The target is a PTS EIIA type-2 domain-containing protein from Lactobacillaceae.

Target sequence: MVKDNLVNLNIHAKTENDVFDYVGNQLISKGYANAGYIEAVKNRENEFPTGLAAPKITLAVPHVDPEFVKSPFIFIGRTENPVKIKQMAINTEIETSNFCFLGIKEGSGQAGLLKNIIYALRNDDFINKLETSRSETELVELYRTYLDKEN

Starting antibody Fv, heavy chain (HC) and light chain (LC), each numbered sequentially: VH: QVQLVQSGAEVKKPGASVKVSCKASGYTFTRSAINWVRQATGQGLEWMGGMAPKFGYPGYAQKFQGRVTMTTNTAISTAYMELSSLRSEDTAVYYCVRWQNIRKGGGVYLVTDPWGQGTLVTVSS VL: QSVLTQPPSASGTPGQRVTISCSGSSSNIGSEDVSWYQQLPGTAPKLLIYSNNNRPSGVPDRFSGSKSGTSASLAIGGLQSEDEADYYCAALDSSLDASWVFGGGTRLTVL

Modelled complex:
Amino acid sequence: MVKDNLVNLNIHAKTENDVFDYVGNQLISKGYANAGYIEAVKNRENEFPTGLAAPKITLAVPHVDPEFVKSPFIFIGRTENPVKIKQMAINTEIETSNFCFLGIKEGSGQAGLLKNIIYALRNDDFINKLETSRSETELVELYRTYLDKEN
Amino acid sequence: QVQLVQSGAEVKKPGASVKVSCKASGYTFTRSAINWVRQATGQGLEWMGGMAPKFGYPGYAQKFQGRVTMTTNTAISTAYMELSSLRSEDTAVYYCVRWQNIRKGGGVYLVTDPWGQGTLVTVSS
Amino acid sequence: QSVLTQPPSASGTPGQRVTISCSGSSSNIGSEDVSWYQQLPGTAPKLLIYSNNNRPSGVPDRFSGSKSGTSASLAIGGLQSEDEADYYCAALDSSLDASWVFGGGTRLTVL
Repeated sequence: MVKDNLVNLNIHAKTENDVFDYVGNQLISKGYANAGYIEAVKNRENEFPTGLAAPKITLAVPHVDPEFVKSPFIFIGRTENPVKIKQMAINTEIETSNFCFLGIKEGSGQAGLLKNIIYALRNDDFINKLETSRSETELVELYRTYLDKEN
Repeated sequence: QVQLVQSGAEVKKPGASVKVSCKASGYTFTRSAINWVRQATGQGLEWMGGMAPKFGYPGYAQKFQGRVTMTTNTAISTAYMELSSLRSEDTAVYYCVRWQNIRKGGGVYLVTDPWGQGTLVTVSS
Repeated sequence: QSVLTQPPSASGTPGQRVTISCSGSSSNIGSEDVSWYQQLPGTAPKLLIYSNNNRPSGVPDRFSGSKSGTSASLAIGGLQSEDEADYYCAALDSSLDASWVFGGGTRLTVL
């Protein structure tokens, strides 16, 4: 699901909604999401903040109900400057440049994918590489290693 | 009817651990968060942390970092709070509470209900 | 020492209007929404007001909340004997490793 054309490390955005607009338009134009996706991801993030904090890094994991997904995807985004988001579970404001957009189909390994993200954030190798990586190829391989596992 | 039902009272010795359960019913457990708050006898309320069941993700108050572990079993809609290295000052009633974000008009609002009935934990030597 | 400051007690007679204040700072009440909780003796807290001035279903309209600057207020009109309880304000606080902070509580006596 991690693909070379579903990555952008230089997203120009001032707010999380700017990120959702940019990434959502990419996903719709490439056939991964339907026309309702952008509104859906904004609404879902409001109802269920996905900001995750780890010792050196923060990450948002925006996602939607399966009805807005045409084909499974993971979109890897990084903004030029940190944007404000709410932290999962506790609603407090944090900042992040790192976004991992999930497109999950009904009845797939959705629970396994969500767990893999949390395990990755507990792994020093993932955190250090995510913090220091500056190439799309490196980030695609990093996320593929930790999230796109065969069992 | 939305409910949070907690496990029964516990008596512990200093240095032990306690694990309190909080069973949710009447809503989709994985679409909301569970937060934990304690209240020592005759005292105010103190937030301990929160848990997002969908991701298994906790956020802990700094005071409890290293002593508290929050977990869930989504198959039975149950959240757990475990506090280790207990001291007498940990004697308190421990509450779970649902945290839900709702959209209303043009805004998004945090709604913090219901609360569990509370679990008394007594730490005595 | 609670992060939010409330008077330790308040009193009124049936039918009167009582207000309970809650004072905070720019890192909590000044930038975040306020919630209020009623705690009857021996029971769990119950959400009374969320997001400054919203009542959940089942809370009578004689309870109202307001916020101005770094302070919030709970008003109870038409005071009734069952309103005798402890009342807590709360808000998120983003100034340090973000937390949910509470007032010290106000014990309301209905005379």

Every structure and binding outcome here was computed rather than measured.

## Variant 1: HC CDR3

The variant with HC N101R and R103Y showed a very large predicted affinity loss. HC N101 had packed against target E47 and hydrogen-bonded to target N91, while HC R103 had hydrogen-bonded to target N43. No reliable pose emerged, so disruption of these polar contacts was only a plausible explanation.

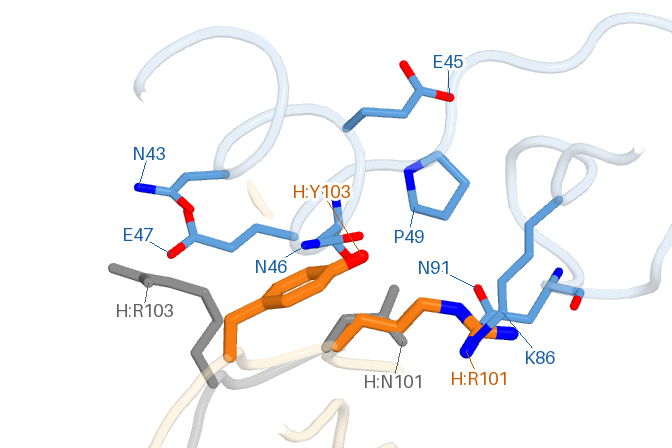
HC N101R and R103Y overlaid on the earlier pose near target N43, E47 and N91, with old side chains gray, new ones orange and target residues blue. Each close-up shows one of several predicted models, with close polar atoms joined by dashes; some don't hold up in repeat predictions, and the text doesn't count them.

## Variant 2: LC CDR3

LC L96R and A98P, compared with the starting design, produced tighter predicted binding and were kept. LC position 96 made no stable target contact before or after. LC A98 had only grazed target T92, whereas proline packed against it and may have stiffened the loop. HC R103 also gained contact with target E47.

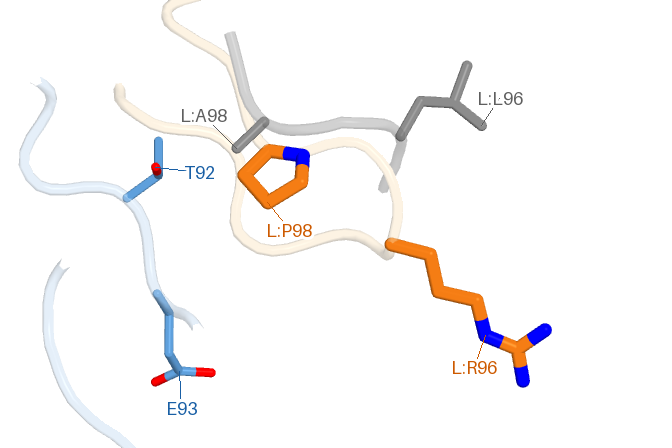
LC A98P and L96R with target T92 and E93.

## Variant 3: HC CDR2 and CDR3

The call for HC G50Q, M51E and V108Y was that predicted binding fell sharply. HC G50 had lightly touched target A89 and I90, HC M51 had grazed A89, and HC V108 had packed on target N46. Longer polar side chains might have crowded the nonpolar A89–I90 patch, but the model found no dependable pose to check this against.

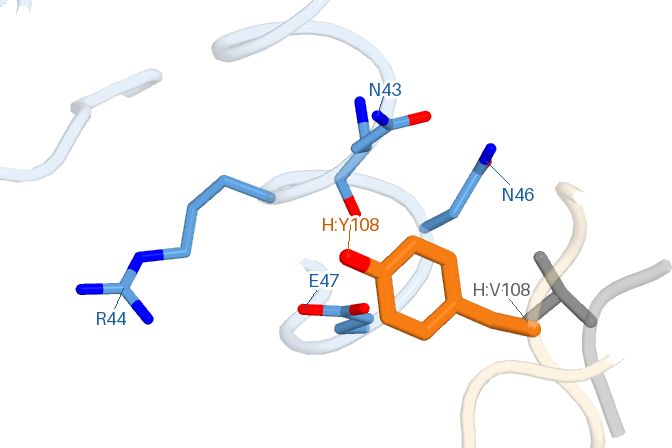
HC V108Y overlaid on the earlier pose near target N43, R44, N46 and E47.

## Variant 4: HC CDR2, LC CDR1 and CDR3

The variant with HC P58T, LC E32G and LC S94N showed a predicted affinity gain and became the best design so far. None of the three had held a steady target contact, and only LC N94 acquired one, packing on target E93 and hydrogen-bonding to its backbone. Elsewhere, HC Y57 reached target Q87 and HC L110 reached target N91, while HC A52 and K54 lost some packing. The new hydrogen bond probably helped, though its contribution was not isolated.

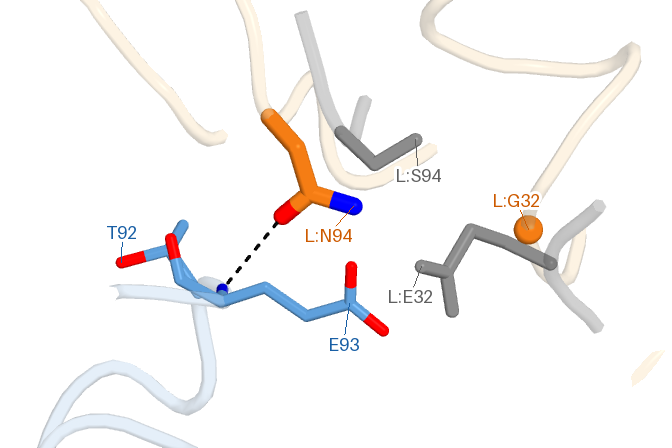
LC S94N and E32G with target T92 and E93.

## Variant 5: HC CDR2 and CDR3

HC K54E and W99F, set against the best design so far, produced tighter predicted binding and were carried forward. HC K54 had packed on target A111 but sat near the like-charged target R44. Glutamate only brushed target A111 and K115, suggesting relief of repulsion rather than a new salt bridge. HC F99 retained the tryptophan's packing on target I90 and gave up that on N91.

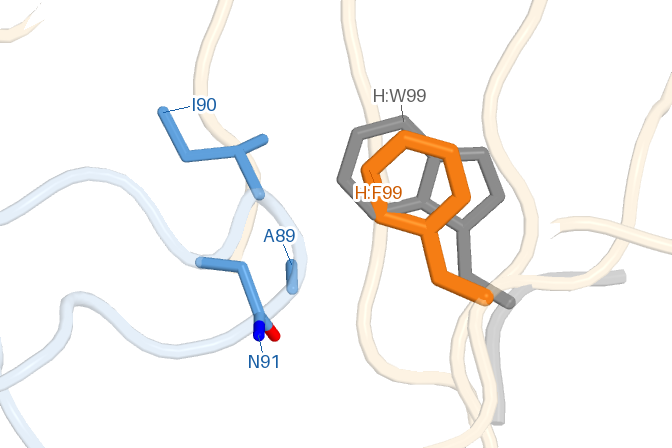
HC W99F with target A89, I90 and N91.

## Variant 6: HC CDR1 and LC CDR3

For HC R31A and LC N94L, predicted binding was far down. Alanine removed a positive charge near target R44 and made no lasting contact. The antibody also changed pose: LC L94 left target E93 for the hydrophobic patch of target L52, M88 and I118, previously covered by HC Y57. Any electrostatic benefit was apparently outweighed.

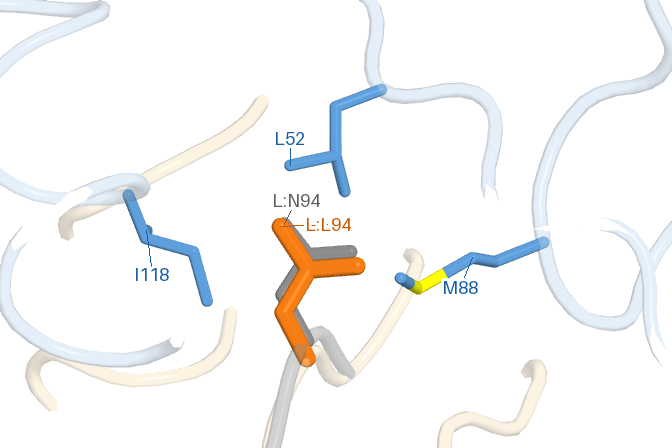
LC N94L with target L52, M88 and I118, the old binder overlaid on the new pose.

## Variant 7: HC CDR2

The variant with HC A52W and Y57W showed a predicted affinity loss. HC W52 extended the alanine's contact with target M88 to F48 and A89, but HC F55 lost F48. HC W57 still covered target L52, M88 and I118, yet lacked the tyrosine's hydrogen bonds to target Q87 and the A53 backbone. Extra aromatic surface seemed a poor exchange for those bonds.

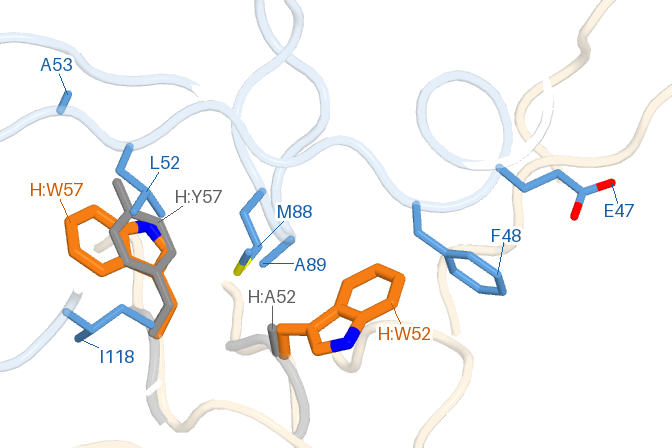
HC Y57W and A52W with target F48, L52, A53, M88, A89 and I118.

## Variant 8: HC CDR2 and LC CDR3

HC M51I and LC P98Q produced predicted binding about equivalent to the best design so far, and were not kept. HC I51 grazed target A89 just as methionine had. LC Q98 preserved the packing on target T92 and added hydrogen bonds to target Q87, T92 and the E93 backbone. These may only have repaid the cost of desolvating and ordering a flexible side chain.

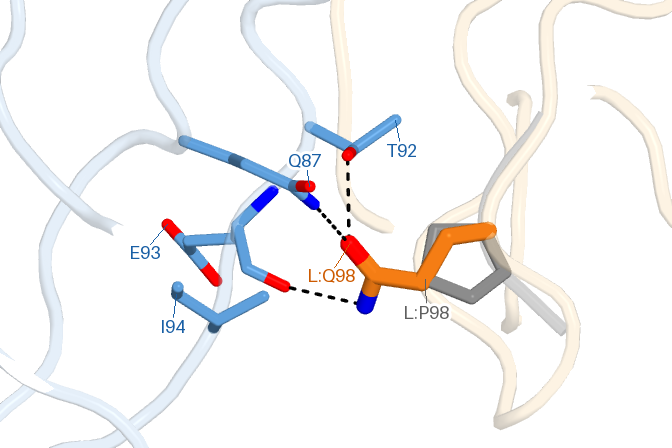
LC P98Q with target Q87, T92 and E93.

## Variant 9: HC CDR2

The call for HC Y57L and G59K was a steep drop in predicted binding. Leucine kept the contacts with target L52, M88 and I118 but could form neither of the tyrosine's hydrogen bonds. HC K59 packed on target I90, which glycine had barely reached, and HC E54 gained a hydrogen bond to target H63. However, HC F55 lost target F48 and A111, so the damage probably spread along the loop.

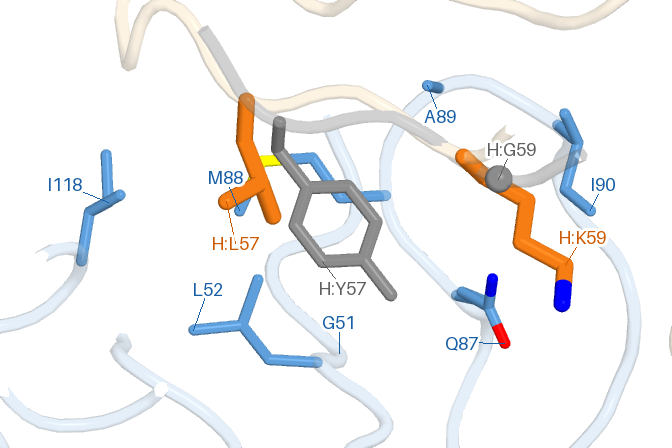
HC Y57L and G59K with target L52, Q87, M88, I90 and I118.

## Variant 10: HC CDR2 and CDR3

The variant with HC G50P and R103Y showed a predicted affinity loss. Proline turned the glycine's light touch on target A89 and I90 into packing, while HC position 103 traded a marginal contact with target N43 for one with N46. HC Y57 gained target A89 but lost its Q87 packing and A53 backbone hydrogen bond, suggesting that proline had displaced the loop.

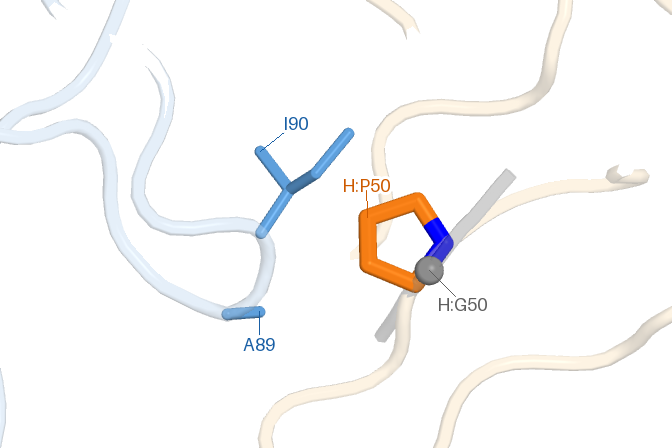
HC G50P with target A89 and I90.

## Variant 11: HC CDR2 and CDR3, LC CDR3

HC Y57K, HC R103K and LC P98S produced much looser predicted binding than the best design so far. HC K57 lay on target L52, M88 and I118 without the tyrosine's hydrogen bonds, bringing a charge to a nonpolar surface. LC S98 let go of target T92, and HC F55 and LC N94 also lost packing. A hydrogen bond from HC K103 to target N43 apparently could not compensate.

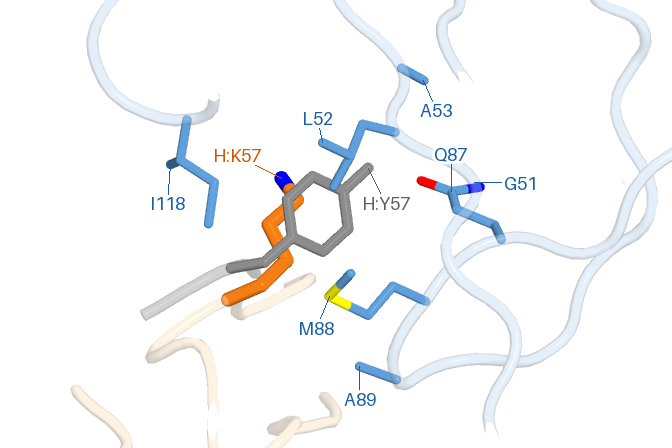
HC Y57K with target L52, A53, Q87, M88 and I118.

## Variant 12: HC CDR2

With HC F55L and Y57F, predicted binding went far down. HC F55 had spanned target F48, M88, A111, L114 and I118, but leucine reached only M88 and L114. HC F57, lacking the hydroxyl, lost both hydrogen bonds and touched target A89 instead of Q87 and I118. Neither residue now covered I118, which probably added to the cost.

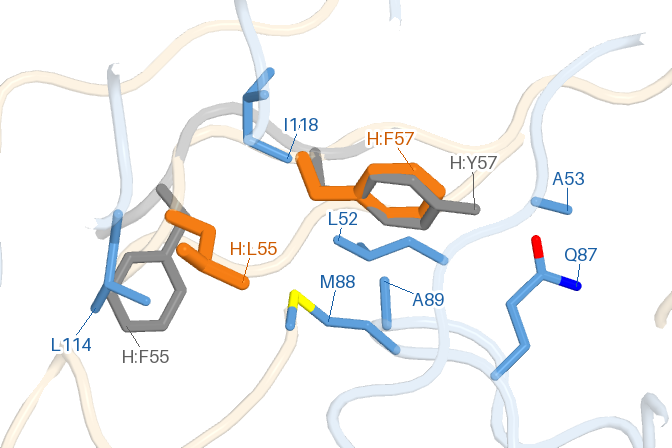
HC Y57F and F55L with target L52, A53, Q87, M88, L114 and I118.

## Variant 13: HC CDR1 and CDR2

The variant with HC N35V, F55L and G59Y showed a predicted affinity loss. Valine could not reproduce the asparagine's hydrogen bond to the target A89 backbone, and HC L55 again missed target F48 and A111. HC Y59 gained packing on target Q87 and I90, though HC Y57 stopped packing on Q87. The smaller loss than in variant 12 may reflect the retained HC Y57.

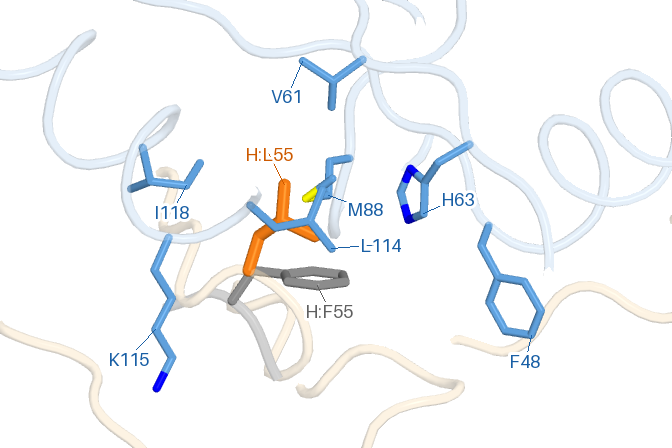
HC F55L with target F48, M88, L114 and I118.

## Variant 14: HC CDR2 and LC CDR3

HC E54Y, HC T58P and LC P98A produced looser predicted binding than the best design so far. HC Y54 packed on target F48, H63 and L114, which glutamate had not. HC P58 made no steady contact, and LC A98 still packed on target T92. HC F55 exchanged target A111 for V61 and HC Y57 lost target Q87, so the loop may have settled less favorably.

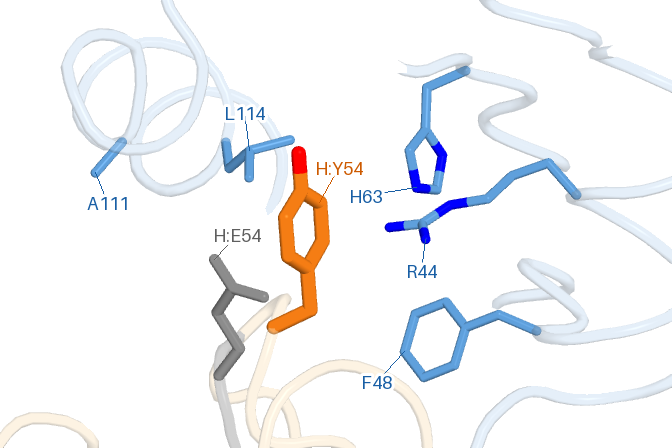
HC E54Y with target F48, H63, A111 and L114.

## Variant 15: HC CDR2 and CDR3, LC CDR3

The call for HC F55N, HC V108T and LC N94Y was that predicted binding dropped heavily. The pose changed: HC N55 left the hydrophobic patch and merely brushed target K86, while HC T108 swapped target N46 for a backbone hydrogen bond with target P55. LC Y94 moved from target E93 onto L52, M88 and I118. As in variant 6, a hydrophobic residue here may have encouraged a poorer docking arrangement.

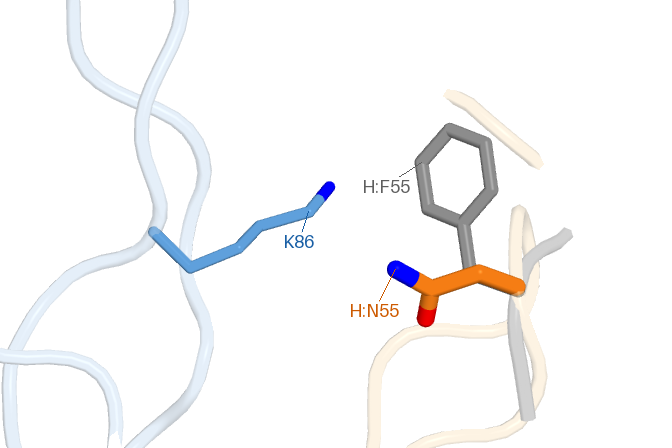
HC F55N with target K86, the old binder overlaid on the new pose.

## What the predictions favor

The best design overall was variant 5, carrying HC K54E, P58T and W99F with LC E32G, S94N, L96R and A98P. Its interface was confidently modelled, and its predicted binding was far stronger than the starting design's.

Final sequence: VH: QVQLVQSGAEVKKPGASVKVSCKASGYTFTRSAINWVRQATGQGLEWMGGMAPEFGYTGYAQKFQGRVTMTTNTAISTAYMELSSLRSEDTAVYYCVRFQNIRKGGGVYLVTDPWGQGTLVTVSS VL: QSVLTQPPSASGTPGQRVTISCSGSSSNIGSGDVSWYQQLPGTAPKLLIYSNNNRPSGVPDRFSGSKSGTSASLAIGGLQSEDEADYYCAALDNSRDPSWVFGGGTRLTVL

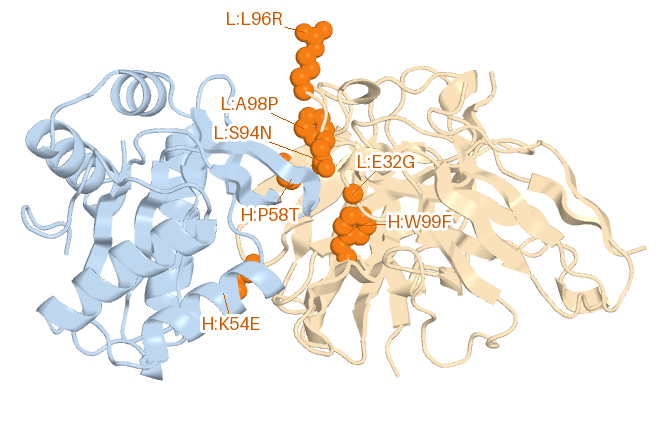
The final complex, target pale blue and binder pale orange, with side chains that differ from the start as orange spheres.

Because edits always came in groups, preferences at single positions remained inferences. The predictions favored two aromatics on the target's hydrophobic surface: phenylalanine at HC 55 across F48, M88, A111, L114 and I118, and tyrosine at HC 57 on L52, M88 and I118, hydrogen-bonded to Q87 and the A53 backbone. Every variant replacing either scored worse.

Around target A89 and I90, they favored small residues at HC 33, 50, 52 and 59, aromatic packing from HC W47 and F99, and a backbone hydrogen bond from HC N35. At the polar edge, they favored HC N101 against target E47 and N91, LC N94 against target E93, and proline or glutamine at LC 98 against target T92.

They argued against hydrophobic residues at LC 94, probably against positive charge at HC 54 near target R44, and against added bulk in HC CDR2 that gained contacts while disturbing HC F55 and Y57.